Mutating a minibinder against the phosphohistidine phosphatase SixA

The target is SixA from Spongiibacteraceae: MKVVVIRHGEAETNAVSDQARNLTDYGRAQAGLAGECLRRWSIEFDQVWVSPYLRTIQTADAVLQAFQGISIHREETSLLTPDAPAEKVVDRIAEIPDCNLLIVSHQPLVSGLVGIFEYADPRRGPPMSPASMVLLTAETILAGCCRLEWTKHAPYEHQS

The starting binder has 85 residues: SKKDDEEVEGETPEEKKARKARFKKKLSKLMKKAAKEAEKTKDPDKLKEKLLKEGAKEFSPELMLDVAFKLAIIISRRVAARNAQ

The predicted pose of the binder on its target:
Amino acid sequence: MKVVVIRHGEAETNAVSDQARNLTDYGRAQAGLAGECLRRWSIEFDQVWVSPYLRTIQTADAVLQAFQGISIHREETSLLTPDAPAEKVVDRIAEIPDCNLLIVSHQPLVSGLVGIFEYADPRRGPPMSPASMVLLTAETILAGCCRLEWTKHAPYEHQS
Amino acid sequence: SKKDDEEVEGETPEEKKARKARFKKKLSKLMKKAAKEAEKTKDPDKLKEKLLKEGAKEFSPELMLDVAFKLAIIISRRVAARNAQ
Repeated sequence: MKVVVIRHGEAETNAVSDQARNLTDYGRAQAGLAGECLRRWSIEFDQVWVSPYLRTIQTADAVLQAFQGISIHREETSLLTPDAPAEKVVDRIAEIPDCNLLIVSHQPLVSGLVGIFEYADPRRGPPMSPASMVLLTAETILAGCCRLEWTKHAPYEHQS
Repeated sequence: SKKDDEEVEGETPEEKKARKARFKKKLSKLMKKAAKEAEKTKDPDKLKEKLLKEGAKEFSPELMLDVAFKLAIIISRRVAARNAQ
């Protein structure tokens, strides 16, 4: 089983609210390239969970353009907002059958999730820049049961 | 009485989904308990032995080798993280 955790792409600072901040043009390009790379690497998803913030929605939209014509269940959830507790995401994953999962969220939560998946410790996650993504594998996606396969930072050029 | 990790004859797709969810929840609970207790344990081997006995109540004997491996990894990682500065 595979889980990919991605931080939203670069976002504008000027908006009517934090939730309404758009991706920059570069942020959209980052997310599009992430999707193309995931598709080229034959990484497939059964579900996508995304924070309801505009920048994470736009990131998920751009990533999933590389997966058009593939049936993927998409869910928007406040479990993935910037201040959400990482343990709640892990608890929610434990309530569903195992699947290949894409998570689109914010720092610091994305680092916390990687830390919990690999070490059962949210403090041990890697730093994540805009559009950084992490691949984890496991028999079952549980706290401390996942293996970190890689961390990649946009534009992902050091791996093909 | 069968354990949640064991196949059940005549299951509907929905019954199988529910059983697998119960199994995943029980395994998650054991692994979270292992991580929590490993943070403060003075004897990781005794902690592993205790948690293996708890797991044996919930999981089939066939799965218990995999459970033992997972417990060893989690306990080792938490003890190492606790000792890091």

The site on SixA centres on a loop of small and nonpolar residues, Leu142 to Cys146, with Tyr119 and Ala120 alongside. Around it lie acidic residues, including Glu87, Asp91, Asp98 and Asp121, and the basic Arg123, Arg124 and Arg147. All structures and outcomes here are a model's predictions, plausible but not verified by measurement. Each round mutates the best design so far, the incumbent, and is judged against it.

We begin with Ile74Val in binder helix 3. The starting design has no reliable placement on SixA, so its contacts are unknown. The mutation has essentially no predicted effect on binding and is not kept. Val74 rests against target Gly144, to no evident advantage.

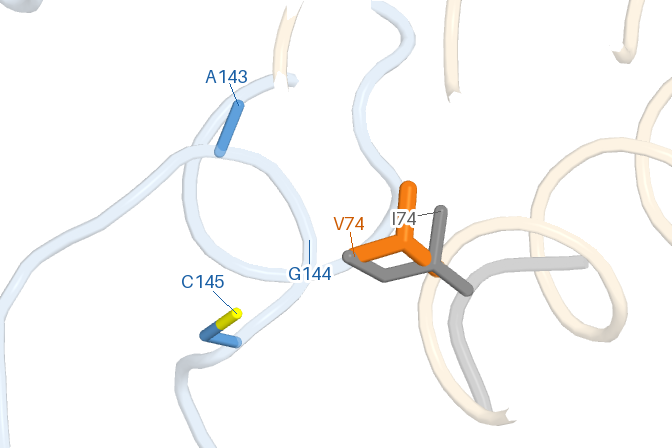
Ile74Val near target Ala143, Gly144 and Cys145, with the old side chain gray, the new one orange and the target's residues blue. Each close-up shows one of several predicted models, with close polar atoms joined by dashes; the text goes by what most predictions agree on, which may be fewer bonds.

Round two pairs Lys25Ser in helix 1 with Arg78Phe in helix 3, again without known contacts. This variant is predicted to bind much like the incumbent and is set aside. Its placement remains uncertain.

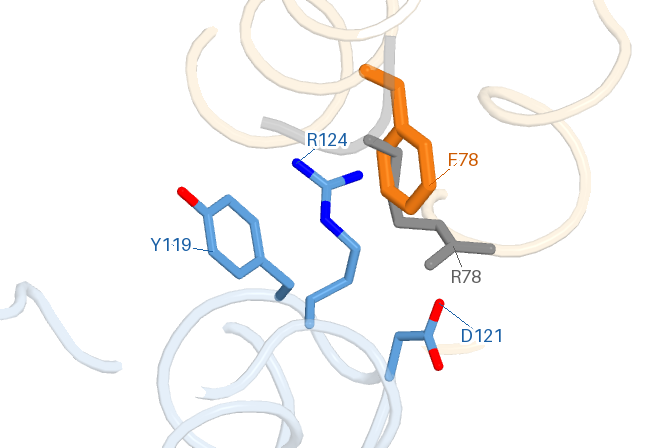
Arg78Phe near target Tyr119, Asp121 and Arg124, with the old binder laid onto the new pose.

Lys24Glu reverses a charge in helix 1, at a residue whose partners cannot be assigned. Modelled recognition of SixA is poorer, so the lysine stays. With neither design reliably placed, contacts cannot explain the loss.

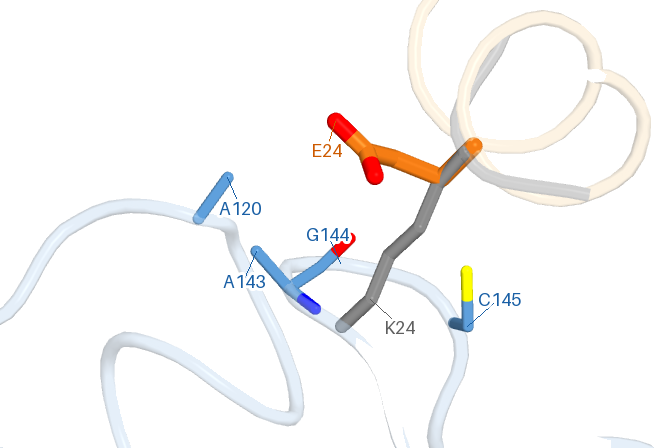
Lys24Glu near target Ala120 and Ala143 to Cys145, with the old binder laid onto the new pose.

Lys70Arg exchanges one basic residue for another in helix 3, where the lysine's contacts are likewise unknown. The predicted interaction is strengthened, and this becomes the incumbent. The binder now has a well-defined position, with Arg70 lying against target Cys145 and hydrogen bonding to the backbone of Cys146. The flat guanidinium group probably suits this exposed backbone better than lysine's amine does.

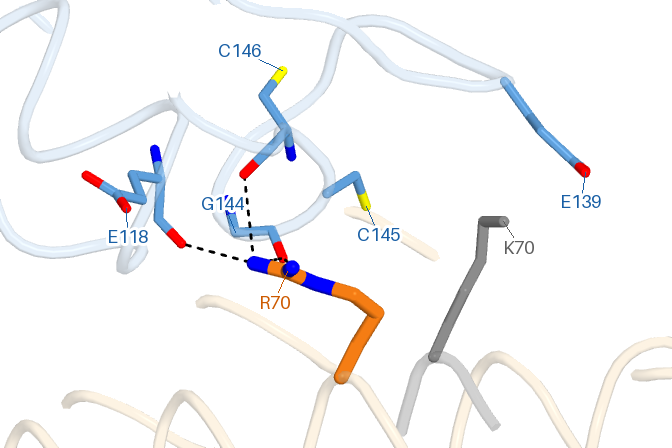
Lys70Arg near target Glu118, Cys145 and Cys146.

Next comes Lys24Ile. In the incumbent, Lys24 lies across target Ala94, Thr140 and Leu142, hydrogen bonds to the Ile96 backbone and forms a salt bridge with Asp98. In the model, the variant seems to bind far less strongly, and it is dropped. It cannot be placed reliably, perhaps because isoleucine offers hydrocarbon but neither polar interaction.

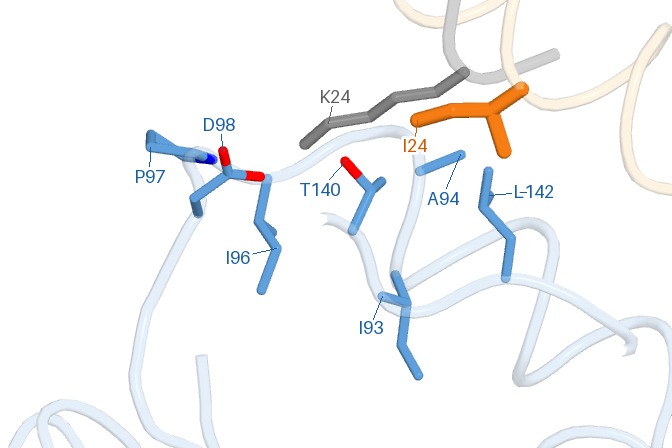
Lys24Ile near target Ala94, Ile96, Asp98 and Leu142.

Ser28Ala removes a hydroxyl from helix 1, where the serine grazes target Val90, Leu142 and Ala143. The result is a loss in predicted affinity, and the serine stays. The binding mode becomes uncertain, which such light contacts do not readily explain.

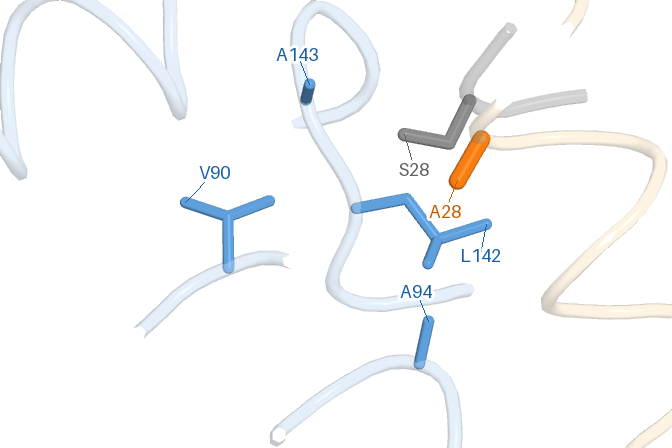
Ser28Ala near target Val90, Leu142 and Ala143.

Arg70Ile replaces the side chain that touches target Cys145 and bonds to the Cys146 backbone. It is computed to be strongly unfavorable and is discarded. No dependable pose remains, plausibly because a short, branched hydrocarbon cannot supply that hydrogen bond.

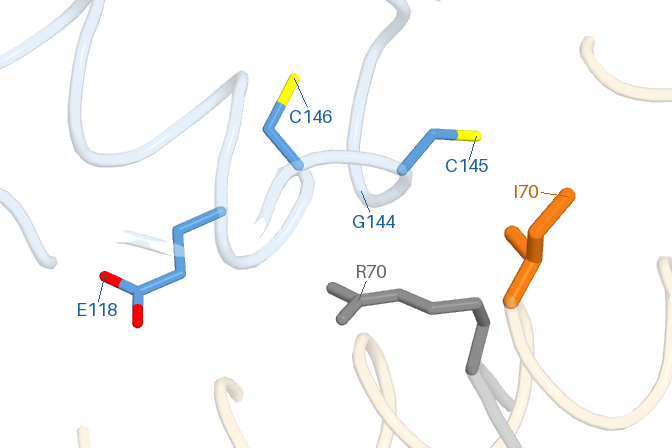
Arg70Ile, laid onto the earlier pose, near target Glu118 and Gly144 to Cys146.

Lys24Asn puts a neutral amide where the lysine reaches target Ile96 and Asp98. This variant is predicted to be a weaker binder than the incumbent, which stands. Its position is unresolved, suggesting that polarity cannot substitute for length and charge.

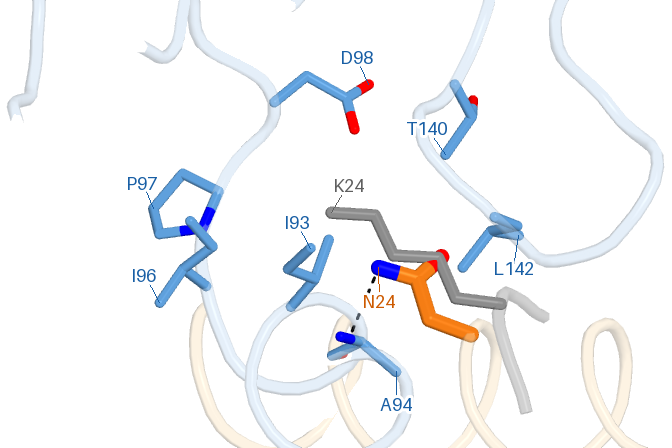
Lys24Asn near target Ala94, Ile96 and Asp98.

Round nine combines Lys32His and Arg70Met. Lys32, in helix 1, touches target Ala143 and forms salt bridges with Glu87 and Asp91, while Arg70 engages target Cys145 and Cys146. Predicted recognition is poorer, and neither mutation is kept. The complex is no longer well defined. Lost salt bridges or lost backbone bonding could be responsible, but the pair cannot be separated.

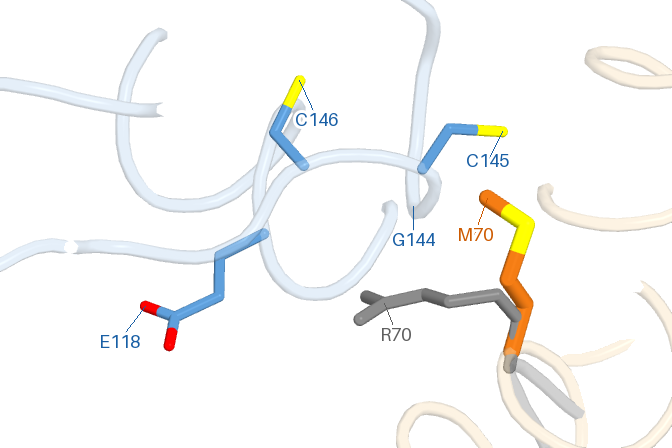
Arg70Met, laid onto the earlier pose, near target Glu118 and Gly144 to Cys146.

Lys24His substitutes a ring for the lysine that pairs with target Asp98. The modelled interaction is greatly weakened, so the incumbent remains. The variant finds no settled position, and histidine, shorter and mostly neutral, presumably cannot maintain the salt bridge.

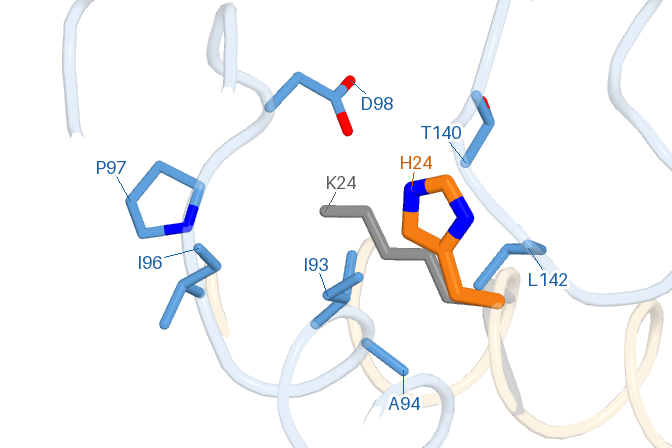
Lys24His, laid onto the earlier pose, near target Ala94, Ile96 and Asp98.

Ala21Gly removes a helix 1 methyl group that just brushes target Ala94. The variant is expected to bind about as strongly as the incumbent and is not adopted. Gly21 makes no persistent contact, so the methyl apparently contributes little.

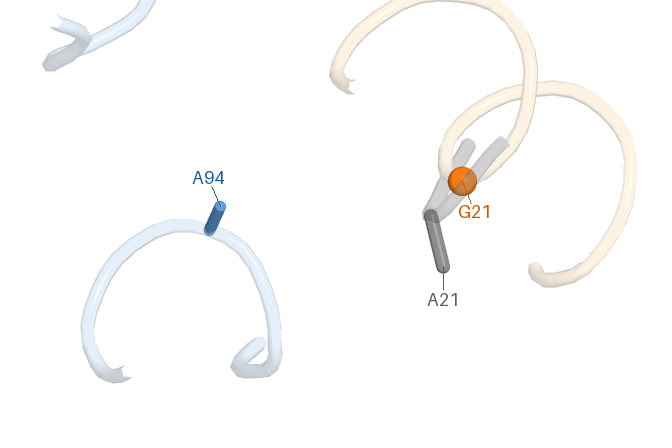
Ala21Gly near target Ala94.

Round twelve joins Ser28Lys with Arg78Met. Ser28 lightly touches target Val90, Leu142 and Ala143, while Arg78 forms a salt bridge with target Asp121 but also sits near the like charge of Arg123. The outcome is a large loss in computed affinity, and both are dropped. No reliable pose survives. Lysine may be too bulky at position 28, though neither mutation is tested alone.

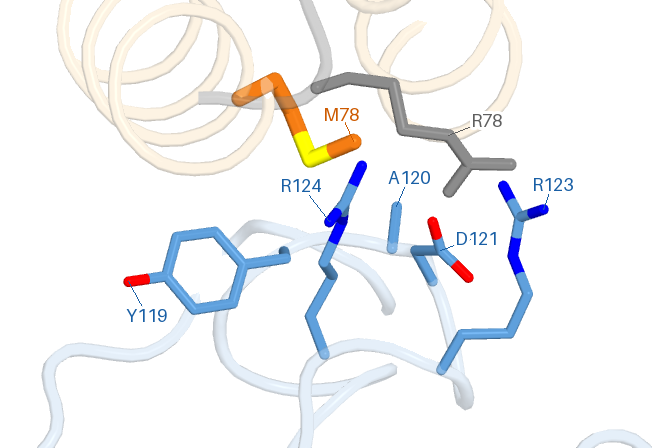
Arg78Met near target Tyr119, Asp121 and Arg123.

Arg78Val puts a small nonpolar residue in place of that same arginine beside target Asp121 and Arg123. It is predicted to be strongly favorable and gives the new incumbent. Val78 only skims target Tyr119. Elsewhere, binder Met31 gains packing against Cys145 and binder Lys25 a salt bridge with Glu95. The target's Asp91, Ala120 and Arg123 lose their links to binder Lys32, Ala35 and Glu39 respectively, and Glu39 approaches the like charge of target Asp121. Relief of repulsion from Arg123 may let the binder settle differently, but these mixed changes do not fully explain so large a gain.

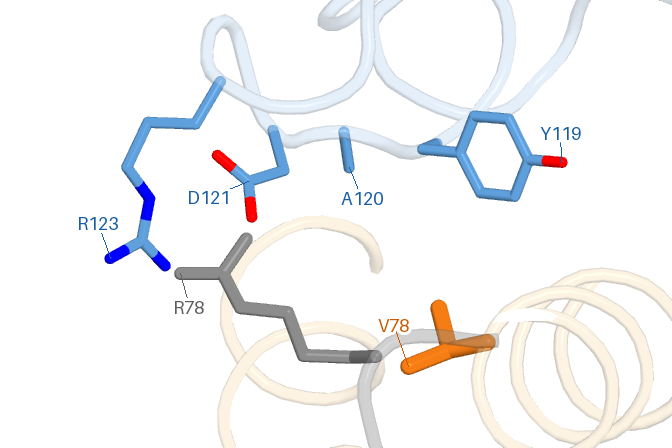
Arg78Val near target Tyr119, Asp121 and Arg123.

Asp66Phe and Phe69Glu come together in helix 3. Asp66 lies near another acid, target Glu139, and Phe69 has no lasting contact. Predicted recognition improves, and both are carried forward. Phe66 packs against target Cys145, while Glu69 has no steady partner here. Binder Met31 now meets target Ala143, and the Lys32 and Ala35 contacts return. Binder Lys25 loses its salt bridge, and binder Arg77 its bonds to the target backbone at Glu118 and Cys146. Trading repulsion for nonpolar packing is a reasonable explanation, although neither mutation can be credited alone.

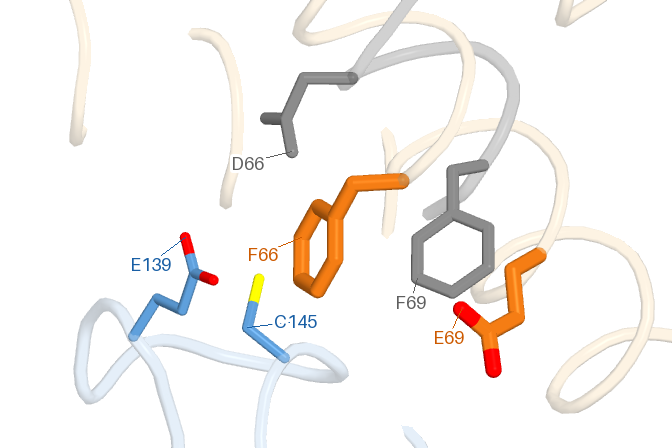
Asp66Phe and Phe69Glu with target Glu139 and Cys145.

Ala81Glu adds an acid near the end of helix 3, where the alanine rests against target Arg124. The computed interaction is strengthened, and the variant takes over as incumbent. Glu81 forms a salt bridge with Arg124, the likely source of the gain. Binder Val78 now also packs against that arginine, and binder Arg77 hydrogen bonds to target Tyr119.

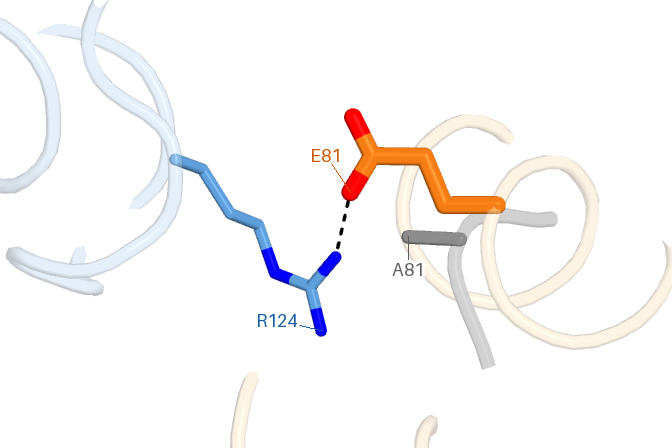
Ala81Glu near target Arg124.

Arg70Glu reverses the charge of a residue that by now touches target Cys145 and hydrogen bonds to the backbone of Glu118, Gly144 and Cys146. The variant seems to bind less strongly in the model and is not kept. Glu70 still touches Cys145, but the hydrogen bonds are gone, presumably because a carboxylate cannot donate to carbonyl oxygens. Helix 1 also gains contacts with target Asp91 and Glu95 while losing others with Ala120, Thr140 and Ala143.

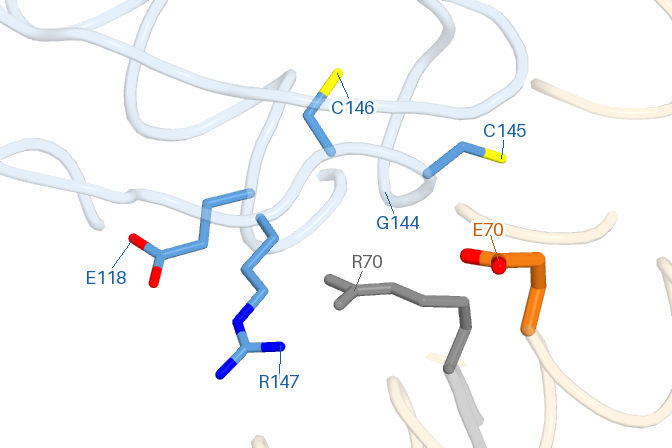
Arg70Glu near target Glu118 and Gly144 to Arg147.

The best design, predicted to bind far better than the start, carries Asp66Phe, Phe69Glu, Lys70Arg, Arg78Val and Ala81Glu: SKKDDEEVEGETPEEKKARKARFKKKLSKLMKKAAKEAEKTKDPDKLKEKLLKEGAKEFSPELMLFVAERLAIIISRVVAERNAQ

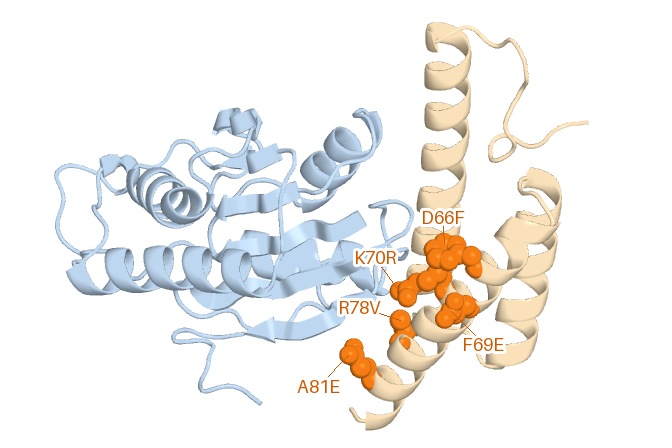
The whole final complex, with the target pale blue, the binder pale orange and the side chains that differ from the start as orange spheres.

The predictions favor a binder whose helices 1 and 3 cover the target's Leu142 to Cys145 loop and Tyr119 with nonpolar side chains, here Leu27, Met31, Phe66, Ile73 and Ile74. Long basic residues appear to anchor this patch. Lysine at binder position 24 reaches target Asp98 and the nearby backbone, and arginine at 70 bonds to the target backbone at Glu118, Gly144 and Cys146. At the rim, the model favors a small nonpolar valine at 78 and glutamate at 81, facing target Arg124. Binder Glu39 and Glu69 also pair with target arginines in the final complex, the former with Arg123 and Arg124 and the latter with Arg147, though neither is tested alone.

The predictions argue against shortening, neutralizing or reversing the charge of the side chains at 24 and 70, and for leaving Ser28 as it is. More tentatively, they discourage like charges across the interface, such as an acid beside target Glu139 or a base beside target Arg123.